# Nanobody substitutions at the surface of ribonuclease VapC

The target is ribonuclease VapC from an unclassified Elusimicrobiota organism.

Target sequence: MRLFVDTGALTALNAPRDPYHARAVEFLRSLPAGTSLTTNNLVFAETVTLMAARYGQDAAVRFADGFLASRLWSVVHYADEALERAAVSTMRRFRDKELSFTDAAVIATVKAEDLDGVFGFDEDFARCGLKLYPLP

Starting nanobody, numbered sequentially along the chain: QVKLQESGGGLVQPGESLTLSCAVSVRLDRIELAGWYRQAPGKQREMVASILSLGVTDYLDSVKGRFTVSRDNTKNTVKLQMNSLKPEDTAIYYCNALVRFKGVLQDYWGQGTQVTVSS

Computed backbone of the complex, before any changes:
């Protein structure tokens, strides 16, 4: 299984007070061997910003330092111009949704790379036709 | 091939402490989630404590406040400090690690170490 890790999941895993923390950790523990997890610099930036707003600068910096030092995320994909254009096209296609640019980039990546779905908690991914994990 | 080697089990009296150690053959920064599970005779294996790659910990309710999981990156070990041990803590304790190699998750288990708390 090949999953894109969204801001909601990354925040939930790394913030014990997040209402989705227990669900995120349980899902991670339940993943079958051979599962691939990926993310990108847009999700990282959004997560750092969110951590700072919700849990303070120290928590955000600790998260960011750990993430950047981690060998787990050493293959973080940088958004290029092609992805930026695809994200804008995705926002235009789903204009009746309140998608962030980052959400639209996630949708575009999942479709372009034929990933199995999103690890996250934002129902808008499901409403845009992606599989959203963990399942309800 | 990742290898996990537990140590520190044994026979103790109620109220005593033990420290379990899990030596890991890969750098700890390759581990997405590590933890300790236990299995008592005739029971299902249960998660006791876990630690995420960035340090967030979780515990089985019955061990909260008594057990502490930690990582020692310099010794490449995952530890379980078990305080105020009770007879119901008697079990085989297994180290588990969810390792990411080239983005792909793989699951590894140690052989187990016996912890016996006399009644």
């Amino acid at each position: 299984m090949r999953l894109f890790v969204d801001t909601g999941a990354l925040t939930a895993l790394n913030a014990p007070r997040d209402p989705y923390h227990a669900r995120a950790v349980e899902f991670l523990r339940s993943l079958p061997a051979g599962t691939s997890l990926t993310t990108n610099n847009l999700v990282f930036a959004e997560t750092v910003t969110l951590m700072a707003a919700r849990y303070g600068q120290d928590a955000a910096v600790r998260f960011a330092d750990g993430f950047l030092a981690s060998r787990l995320w050493s293959v973080v994909h940088y958004a290029d111009e092609a992805l930026e254009r695809a994200a804008v096209s995705t926002m235009r296609r789903f204009r009746d949704k309140e998608l962030s640019f980052t959400d639209a980039a996630v949708i575009a990546t999942v479709k372009a790379e034929d990933l199995d779905g999103v690890f996250g908690f934002d129902e808008d991914f499901a409403r845009c036709g992606l599989k959203l994990y963990p399942l309800p | 091939q990742v290898k996990l080697q537990e140590s520190g089990g044994g026979l103790v009296q109620p109220g005593e402490s033990l420290t379990l150690s899990c030596a890991v053959s890969v750098r700890l920064d390759r581990i997405e989630l590590a933890g300790w599970y236990r299995q008592a005779p005739g029971k299902q294996r249960e998660m006791v404590a876990s630690i995420l790659s960035l340090g967030v910990t979780d515990y089985l309710d019955s061990v909260k406040g008594r057990f502490t999981v930690s990582r020692d990156n310099t010794k490449n070990t995952v530890k379980l400090q078990m305080n105020s041990l009770k007879p119901e803590d008697t079990a085989i304790y297994y180290c588990n690690a969810l390792v990411r190699f080239k983005g792909v998750l793989q699951d590894y288990w140690g052989q187990g170490t016996q912890v016996t708390v006399s009644s």

All structures and binding effects described here are predicted by computation, and none is measured in a laboratory.

## 1. p.Leu52Glu + p.Arg100Phe + p.Leu105Ile

Binder Leu52 rests on target Leu13. In CDR3, Arg100 lies against target Leu37, Leu72 and Trp73 and hydrogen-bonds to the Leu72 backbone, while Leu105 contacts target Leu31 and Leu37 and pairs its backbone with Gly34 and Thr35.

The variant is far inferior by the score to the starting design, and no reliable pose emerges. A charge beside target Leu13 may be costly, though the substitutions cannot be separated.

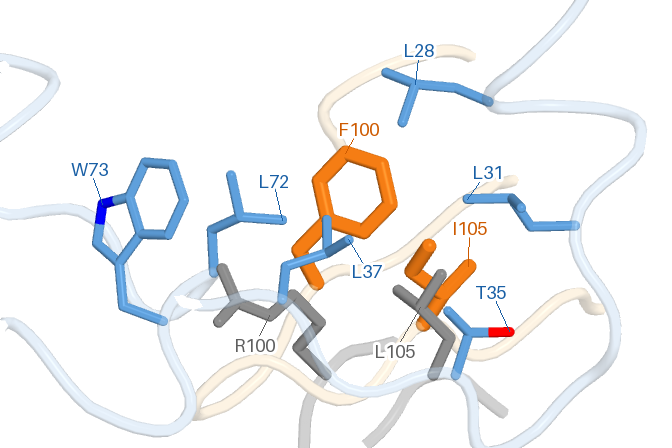
Close-up of p.Leu105Ile and p.Arg100Phe near target Leu31, Leu37 and Trp73, with old side chains gray, new ones orange and target residues blue. These views use one predicted model apiece and draw its polar contacts as dashes; the description keeps to bonds found in a majority of the models.

## 2. p.Ser53Thr

Binder Ser53, in CDR2, only grazes target Leu72.

The calculation strongly disfavors the variant and cannot place it with confidence. So faint a contact does not explain why one added methyl group matters this much.

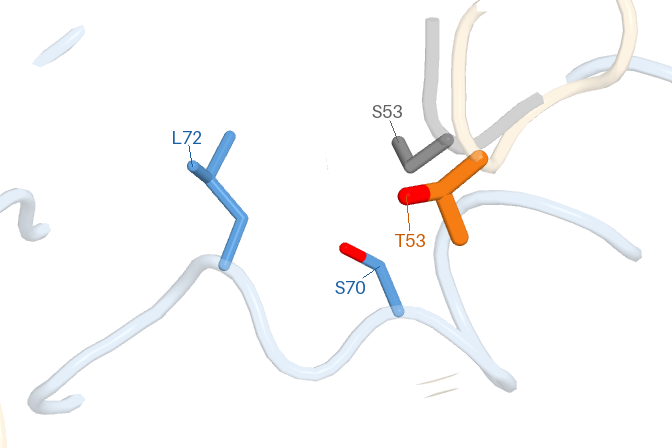
p.Ser53Thr beside target Ser70 and Leu72.

## 3. p.Leu33Tyr + p.Leu54Phe + p.Val56Leu + p.Gly103Asp

Binder Leu33 contacts target Leu28 and Arg29; Leu54 meets target Asn14, Phe63 and Gly66; and Val56 meets target Asn14 and Pro16. Binder Gly103 forms a backbone hydrogen bond with target Leu37.

By the score this combination is far inferior, and its pose is uncertain. Every side chain grows, so crowding is plausible.

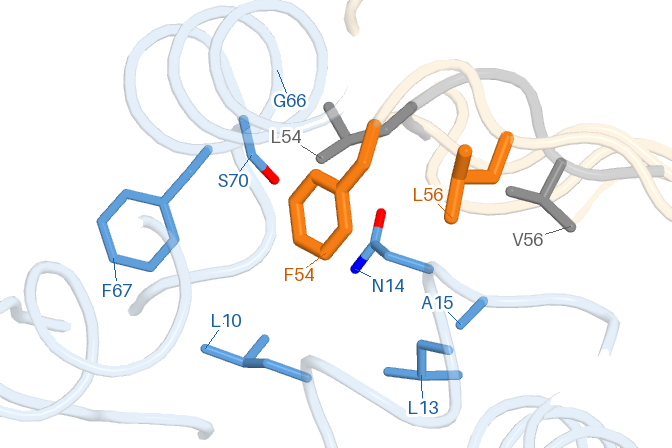
p.Leu54Phe and p.Val56Leu near target Leu13, Asn14 and Phe67.

## 4. p.Ile31Phe + p.Glu32Ile + p.Asp58Leu + p.Arg100Asn

Binder Ile31 brushes target Leu72, and Glu32 lies against target Leu28 and Leu72. Binder Asp58 hydrogen-bonds to target His21, while Arg100 spans target Leu37, Leu72 and Trp73.

The variant is heavily disfavored by the calculation, with no dependable pose. Leucine cannot make the side-chain bond to target His21, and asparagine lacks arginine's reach; either could contribute.

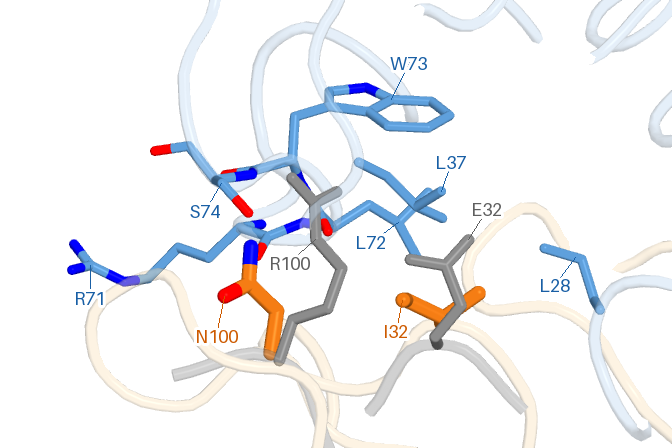
p.Arg100Asn and p.Glu32Ile near target Leu28, Leu72 and Trp73.

## 5. p.Arg30Lys + p.Leu54Phe + p.Asp58Tyr

Binder Arg30 presses against the like-charged target Arg71. Binder Leu54 contacts target Asn14, Phe63 and Gly66, and Asp58 bonds to target His21.

Against the starting design, the variant is far inferior by the score. Its placement is unresolved. Lysine keeps the positive charge, and two new rings may be hard to accommodate in CDR2.

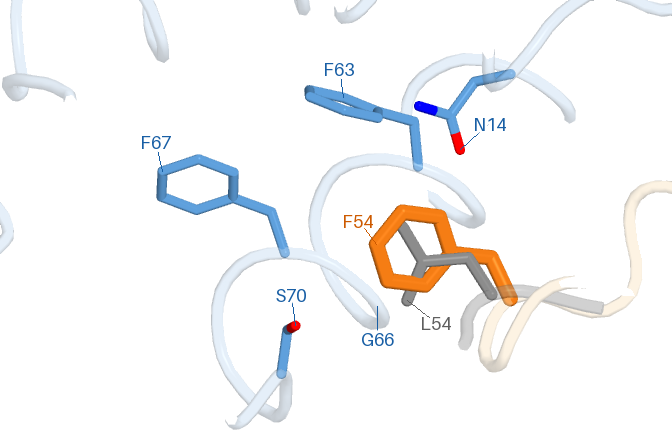
p.Leu54Phe near target Asn14, Phe63 and Phe67.

## 6. p.Arg30Leu + p.Leu52Thr + p.Val56Ile

Binder Arg30 adjoins target Arg71, Leu52 covers target Leu13, and Val56 touches target Asn14 and Pro16.

The calculation strongly disfavors this set and settles on no trustworthy pose. Any relief of charge repulsion may be outweighed by poorer CDR2 packing.

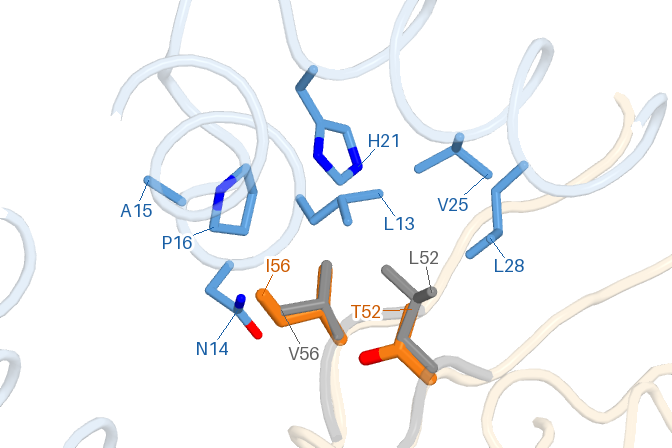
p.Val56Ile and p.Leu52Thr, laid onto the earlier design's pose, near target Leu13, Asn14 and Pro16.

## 7. p.Arg30Asn

Binder Arg30, in CDR1, holds its positive charge close to target Arg71.

The variant is superior by the score and becomes the running best. Asn30 only skims target Arg71 and Leu72. Since contact diminishes, the predicted gain probably comes from removing repulsion with a small, neutral side chain.

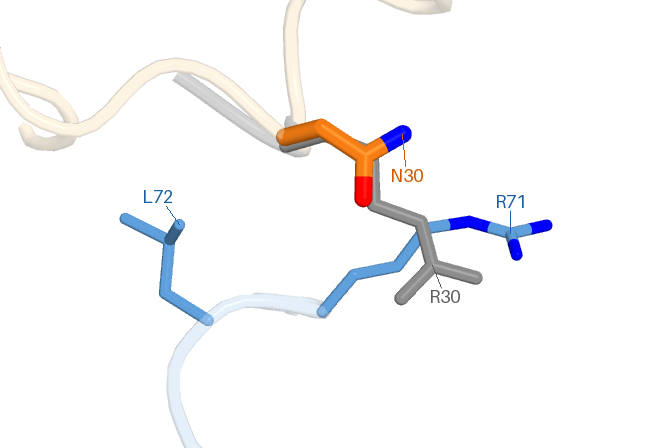
p.Arg30Asn beside target Arg71 and Leu72.

## 8. p.Glu32Leu

Binder Glu32 lies against two nonpolar target residues, Leu28 and Leu72.

Relative to the running best, the calculation strongly disfavors the substitution and yields no credible pose. Leucine looks chemically suited to these neighbors, so the contacts leave the result unexplained.

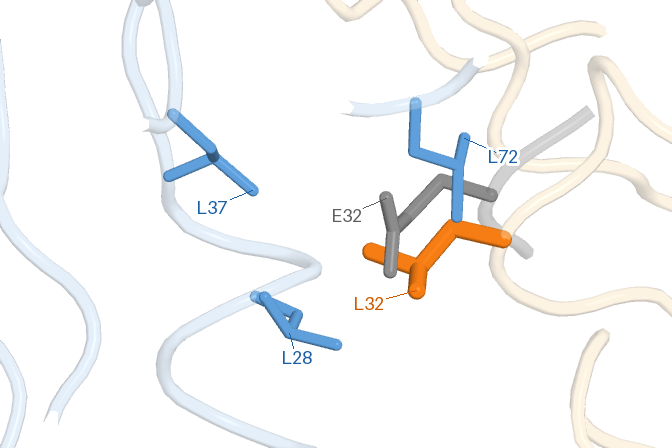
p.Glu32Leu near target Leu28, Leu37 and Leu72.

## 9. p.Gln106Met

Binder Gln106, in CDR3, makes marginal contact with target Ala33.

The variant proves far inferior by the score, and its binding position is uncertain. This peripheral contact offers no clear reason.

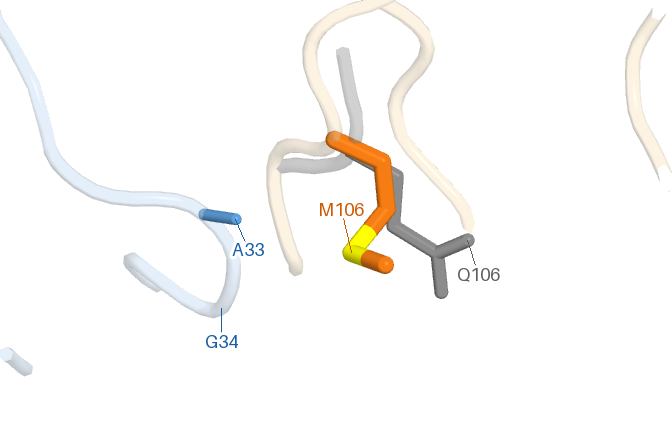
p.Gln106Met beside target Ala33 and Gly34.

## 10. p.Leu54Asn + p.Val104Phe + p.Leu105Ser

Binder Leu54 contacts target Phe63 and Gly66, and Val104 rests on target Gly34. Binder Leu105 meets target Leu31, Thr35 and Leu37, with backbone bonds to Gly34 and Thr35.

The calculation heavily disfavors the variant, which has no reliable pose. Replacing two leucines with small polar residues probably sacrifices hydrophobic packing.

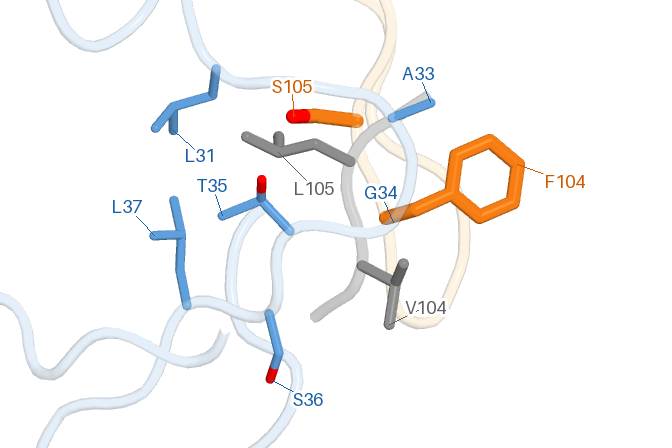
p.Leu105Ser and p.Val104Phe near target Leu31, Gly34 and Leu37.

## 11. p.Glu32Leu + p.Lys102Arg + p.Asp107Asn

Binder Glu32 contacts target Leu28 and Leu72. Binder Lys102 grazes target Val75, and Asp107 has no consistent partner.

This variant is far superior by the score, and all three substitutions enter the running best. Leu32 keeps both leucine contacts, Arg102 makes no lasting contact, and Asn107 brushes target Leu28, Arg29 and Leu31. Target Arg29 gains packing from binder Met47 and loses its bond to binder Tyr37, while binder Arg100 leaves target Leu37.

Because p.Glu32Leu alone is disfavored, the gain depends on at least one companion. Removing two acidic groups near the target's leucines may ease their burial.

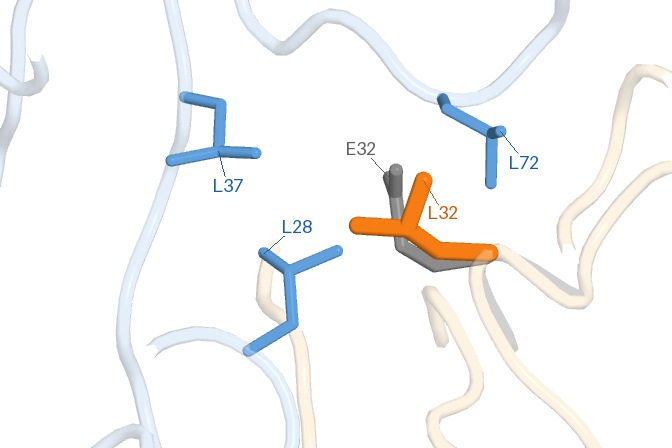
p.Glu32Leu among target Leu28, Leu37 and Leu72.

## 12. p.Ser53Met + p.Val56His + p.Arg100Thr + p.Asn107Trp

Binder Ser53 skims target Leu72, and Val56 contacts target Asn14 and Pro16. Binder Arg100 now rests on target Leu72 and bonds to the Arg71 backbone; Asn107 lightly touches target Leu28, Arg29 and Leu31.

The calculation strongly disfavors the combination. Met53 reaches target Ser70 and Leu72, and Trp107 meets target Arg29, but His56 retains only Pro16 and Thr100 only Leu72. Binder Leu33 and Met47 lose target Arg29, and Asp58 loses packing against target His21. The new contacts may come at the expense of established ones.

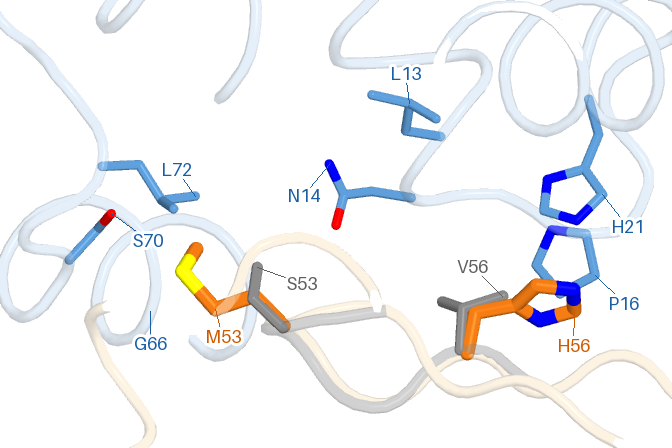
p.Val56His and p.Ser53Met near target Pro16, Ser70 and Leu72.

## 13. p.Leu33Ala + p.Leu54Ile + p.Leu98Ile

Binder Leu33 contacts target Val25 and Arg29, Leu54 meets target Phe63 and Gly66, and Leu98 rests on target Leu28.

The result is far inferior by the score, without a dependable pose. All three positions stay nonpolar, suggesting that size and branching matter.

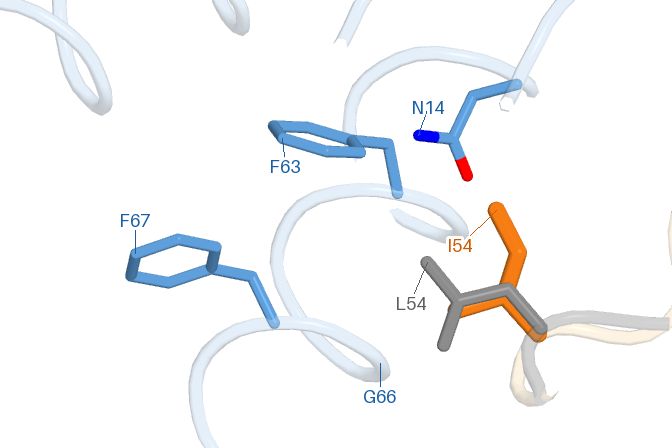
p.Leu54Ile near target Phe63, Gly66 and Phe67.

## 14. p.Asp29Lys + p.Leu33Ile + p.Leu54Phe + p.Leu98Arg

Binder Asp29 grazes target Arg71 and Leu72. The binder's Leu33 meets target Val25 and Arg29, its Leu54 target Phe63 and Gly66, and its Leu98 target Leu28.

The variant is heavily disfavored by the calculation. Phe54 spreads across target Leu10, Asn14, Gly66, Phe67 and Trp73, and Ile33 loses target Val25. Lys29 pairs its backbone with target Arg71, while Arg98 bonds to the backbone of target Leu28, Arg29 and Leu31. Positive charges beside the target's arginines may outweigh these added contacts.

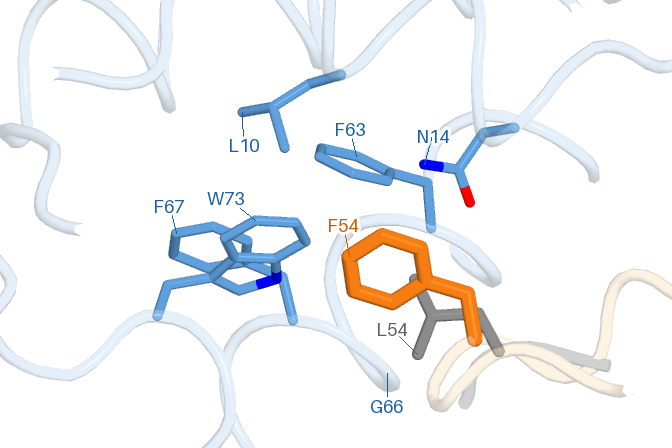
p.Leu54Phe among target Leu10, Asn14, Phe67 and Trp73.

## 15. p.Ser53Trp + p.Arg100Met + p.Leu105Val + p.Gln106Glu

Binder Ser53 brushes target Leu72, which Arg100 contacts while bonding to the target Arg71 backbone. Binder Leu105 meets target Leu37 and pairs with Gly34 and Thr35; Gln106 rests on target Ala33.

The calculation favors this variant, and the running best takes all four substitutions. Trp53 covers target Leu72 and Trp73, and Met100 reaches both of these and Leu37. Val105 keeps the backbone bonds and contacts target Leu31 and Leu37, while Glu106 only skims target Ala33 and Gly34. Binder Gly103 regains its backbone bond with target Leu37, though Leu33 loses target Arg29.

Fuller coverage of the nonpolar patch is a likely reason, but no single substitution can be credited.

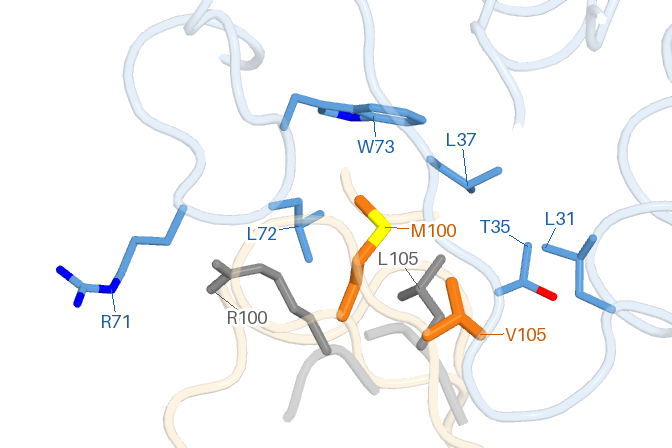
p.Leu105Val and p.Arg100Met near target Leu31, Leu37, Leu72 and Trp73.

## 16. p.Asn30Trp + p.Leu52Thr + p.Met100Lys

Binder Asn30 grazes target Leu72, Leu52 covers target Leu13, and Met100 spans target Leu37, Leu72 and Trp73.

By the score, the variant is far inferior to the running best. Trp30 leans on target Arg71, and Thr52 scarcely reaches target Leu13 and Asn14. Lys100 keeps methionine's partners and bonds to the backbone of target Leu37 and Leu72. Those bonds may not repay burying a charge and loosening the Leu13 contact.

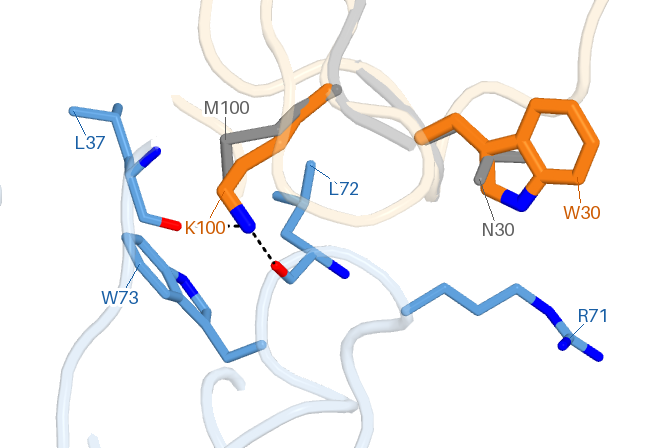
p.Met100Lys and p.Asn30Trp near target Leu37, Arg71 and Trp73.

## 17. p.Leu54Tyr + p.Leu98Ser + p.Val105Arg

Binder Leu54 contacts target Phe63 and Gly66, and Leu98 meets target Leu28. Binder Val105 touches target Leu31 and Leu37 and pairs with Gly34 and Thr35.

The calculation strongly disfavors the set. Tyr54 adds target Asn14 and Phe67, but Ser98 loses regular contact. Arg105 gains bonds to the backbone of target Arg29 and Leu31 while leaving Leu37, and binder Trp53 and Met100 both lose target Trp73. Weaker hydrophobic packing is the likely cost.

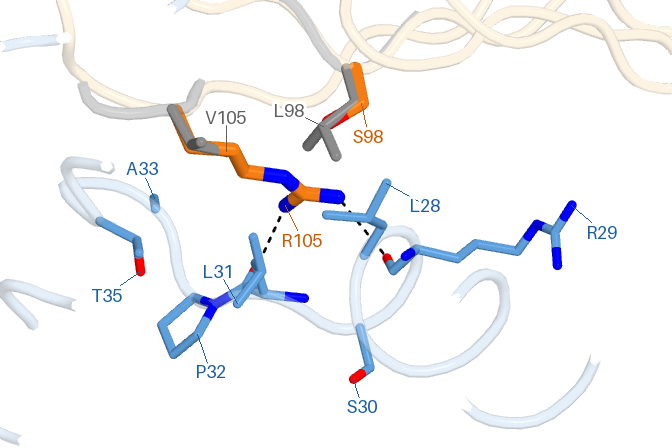
p.Val105Arg and p.Leu98Ser near target Leu28, Arg29 and Leu31.

## 18. p.Leu33Ile

Binder Leu33 rests against target Val25.

The variant is inferior by the score. Ile33 contacts target Leu28 instead, binder Leu52 picks up target Val25, Trp53 reaches target Leu13, and binder Tyr37 bonds to target Arg29. Branching nearer the backbone may shift the fit, though the contacts show no clear defect.

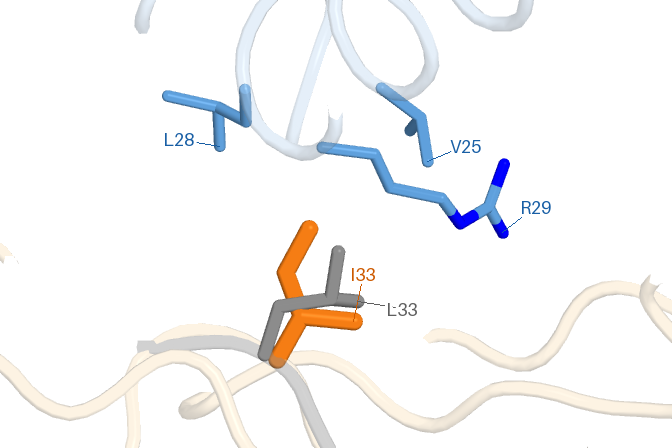
p.Leu33Ile near target Val25, Leu28 and Arg29.

## What the predictions favor against VapC

The best design is variant 15, which is far superior by the score to the start and has a confidently predicted interface. It carries p.Arg30Asn + p.Glu32Leu + p.Ser53Trp + p.Arg100Met + p.Lys102Arg + p.Leu105Val + p.Gln106Glu + p.Asp107Asn.

Final sequence: QVKLQESGGGLVQPGESLTLSCAVSVRLDNILLAGWYRQAPGKQREMVASILWLGVTDYLDSVKGRFTVSRDNTKNTVKLQMNSLKPEDTAIYYCNALVMFRGVVENYWGQGTQVTVSS

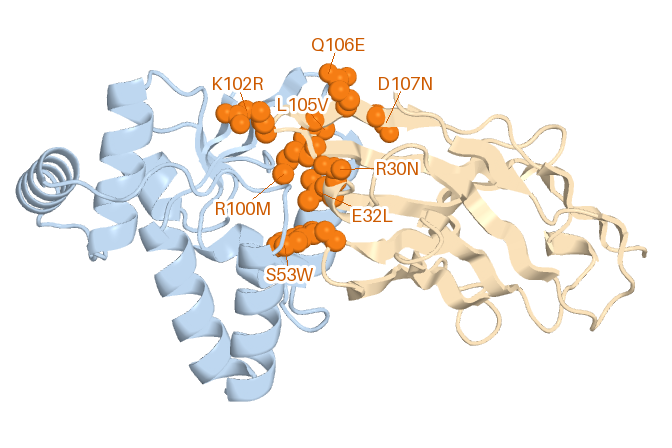
The whole final complex, with the target pale blue, the binder pale orange and side chains that differ from the start as orange spheres.

The predictions favor nonpolar coverage of target Leu28, Leu31, Leu37, Leu72 and Trp73. The binder supplies leucines at 32 and 98, an aromatic ring at 53, flexible methionine at 100 and compact valine at 105. Backbone bonds from binder Gly103 and Val105 to the target strand at Gly34, Thr35 and Leu37 secure the edge of this patch.

Nearby, the favored binder keeps Leu33 on target Val25, Leu52 on target Leu13, Leu54 on target Phe63 and Gly66, and Val56 on target Asn14 and Pro16. Binder Asp58 and Ser50 hydrogen-bond to target His21 and Arg29, respectively. Binder position 30, beside target Arg71, does best with small, neutral asparagine.

The calculations argue against positive charge near target Arg71 and against isoleucine at binder position 33. Less firmly, since the evidence comes from combinations, they disfavor aromatic rings at binder position 54 and polar replacements at 52, 98 and 105. Extra contacts alone do not ensure better predicted binding, and Leu32 is favored only in combination.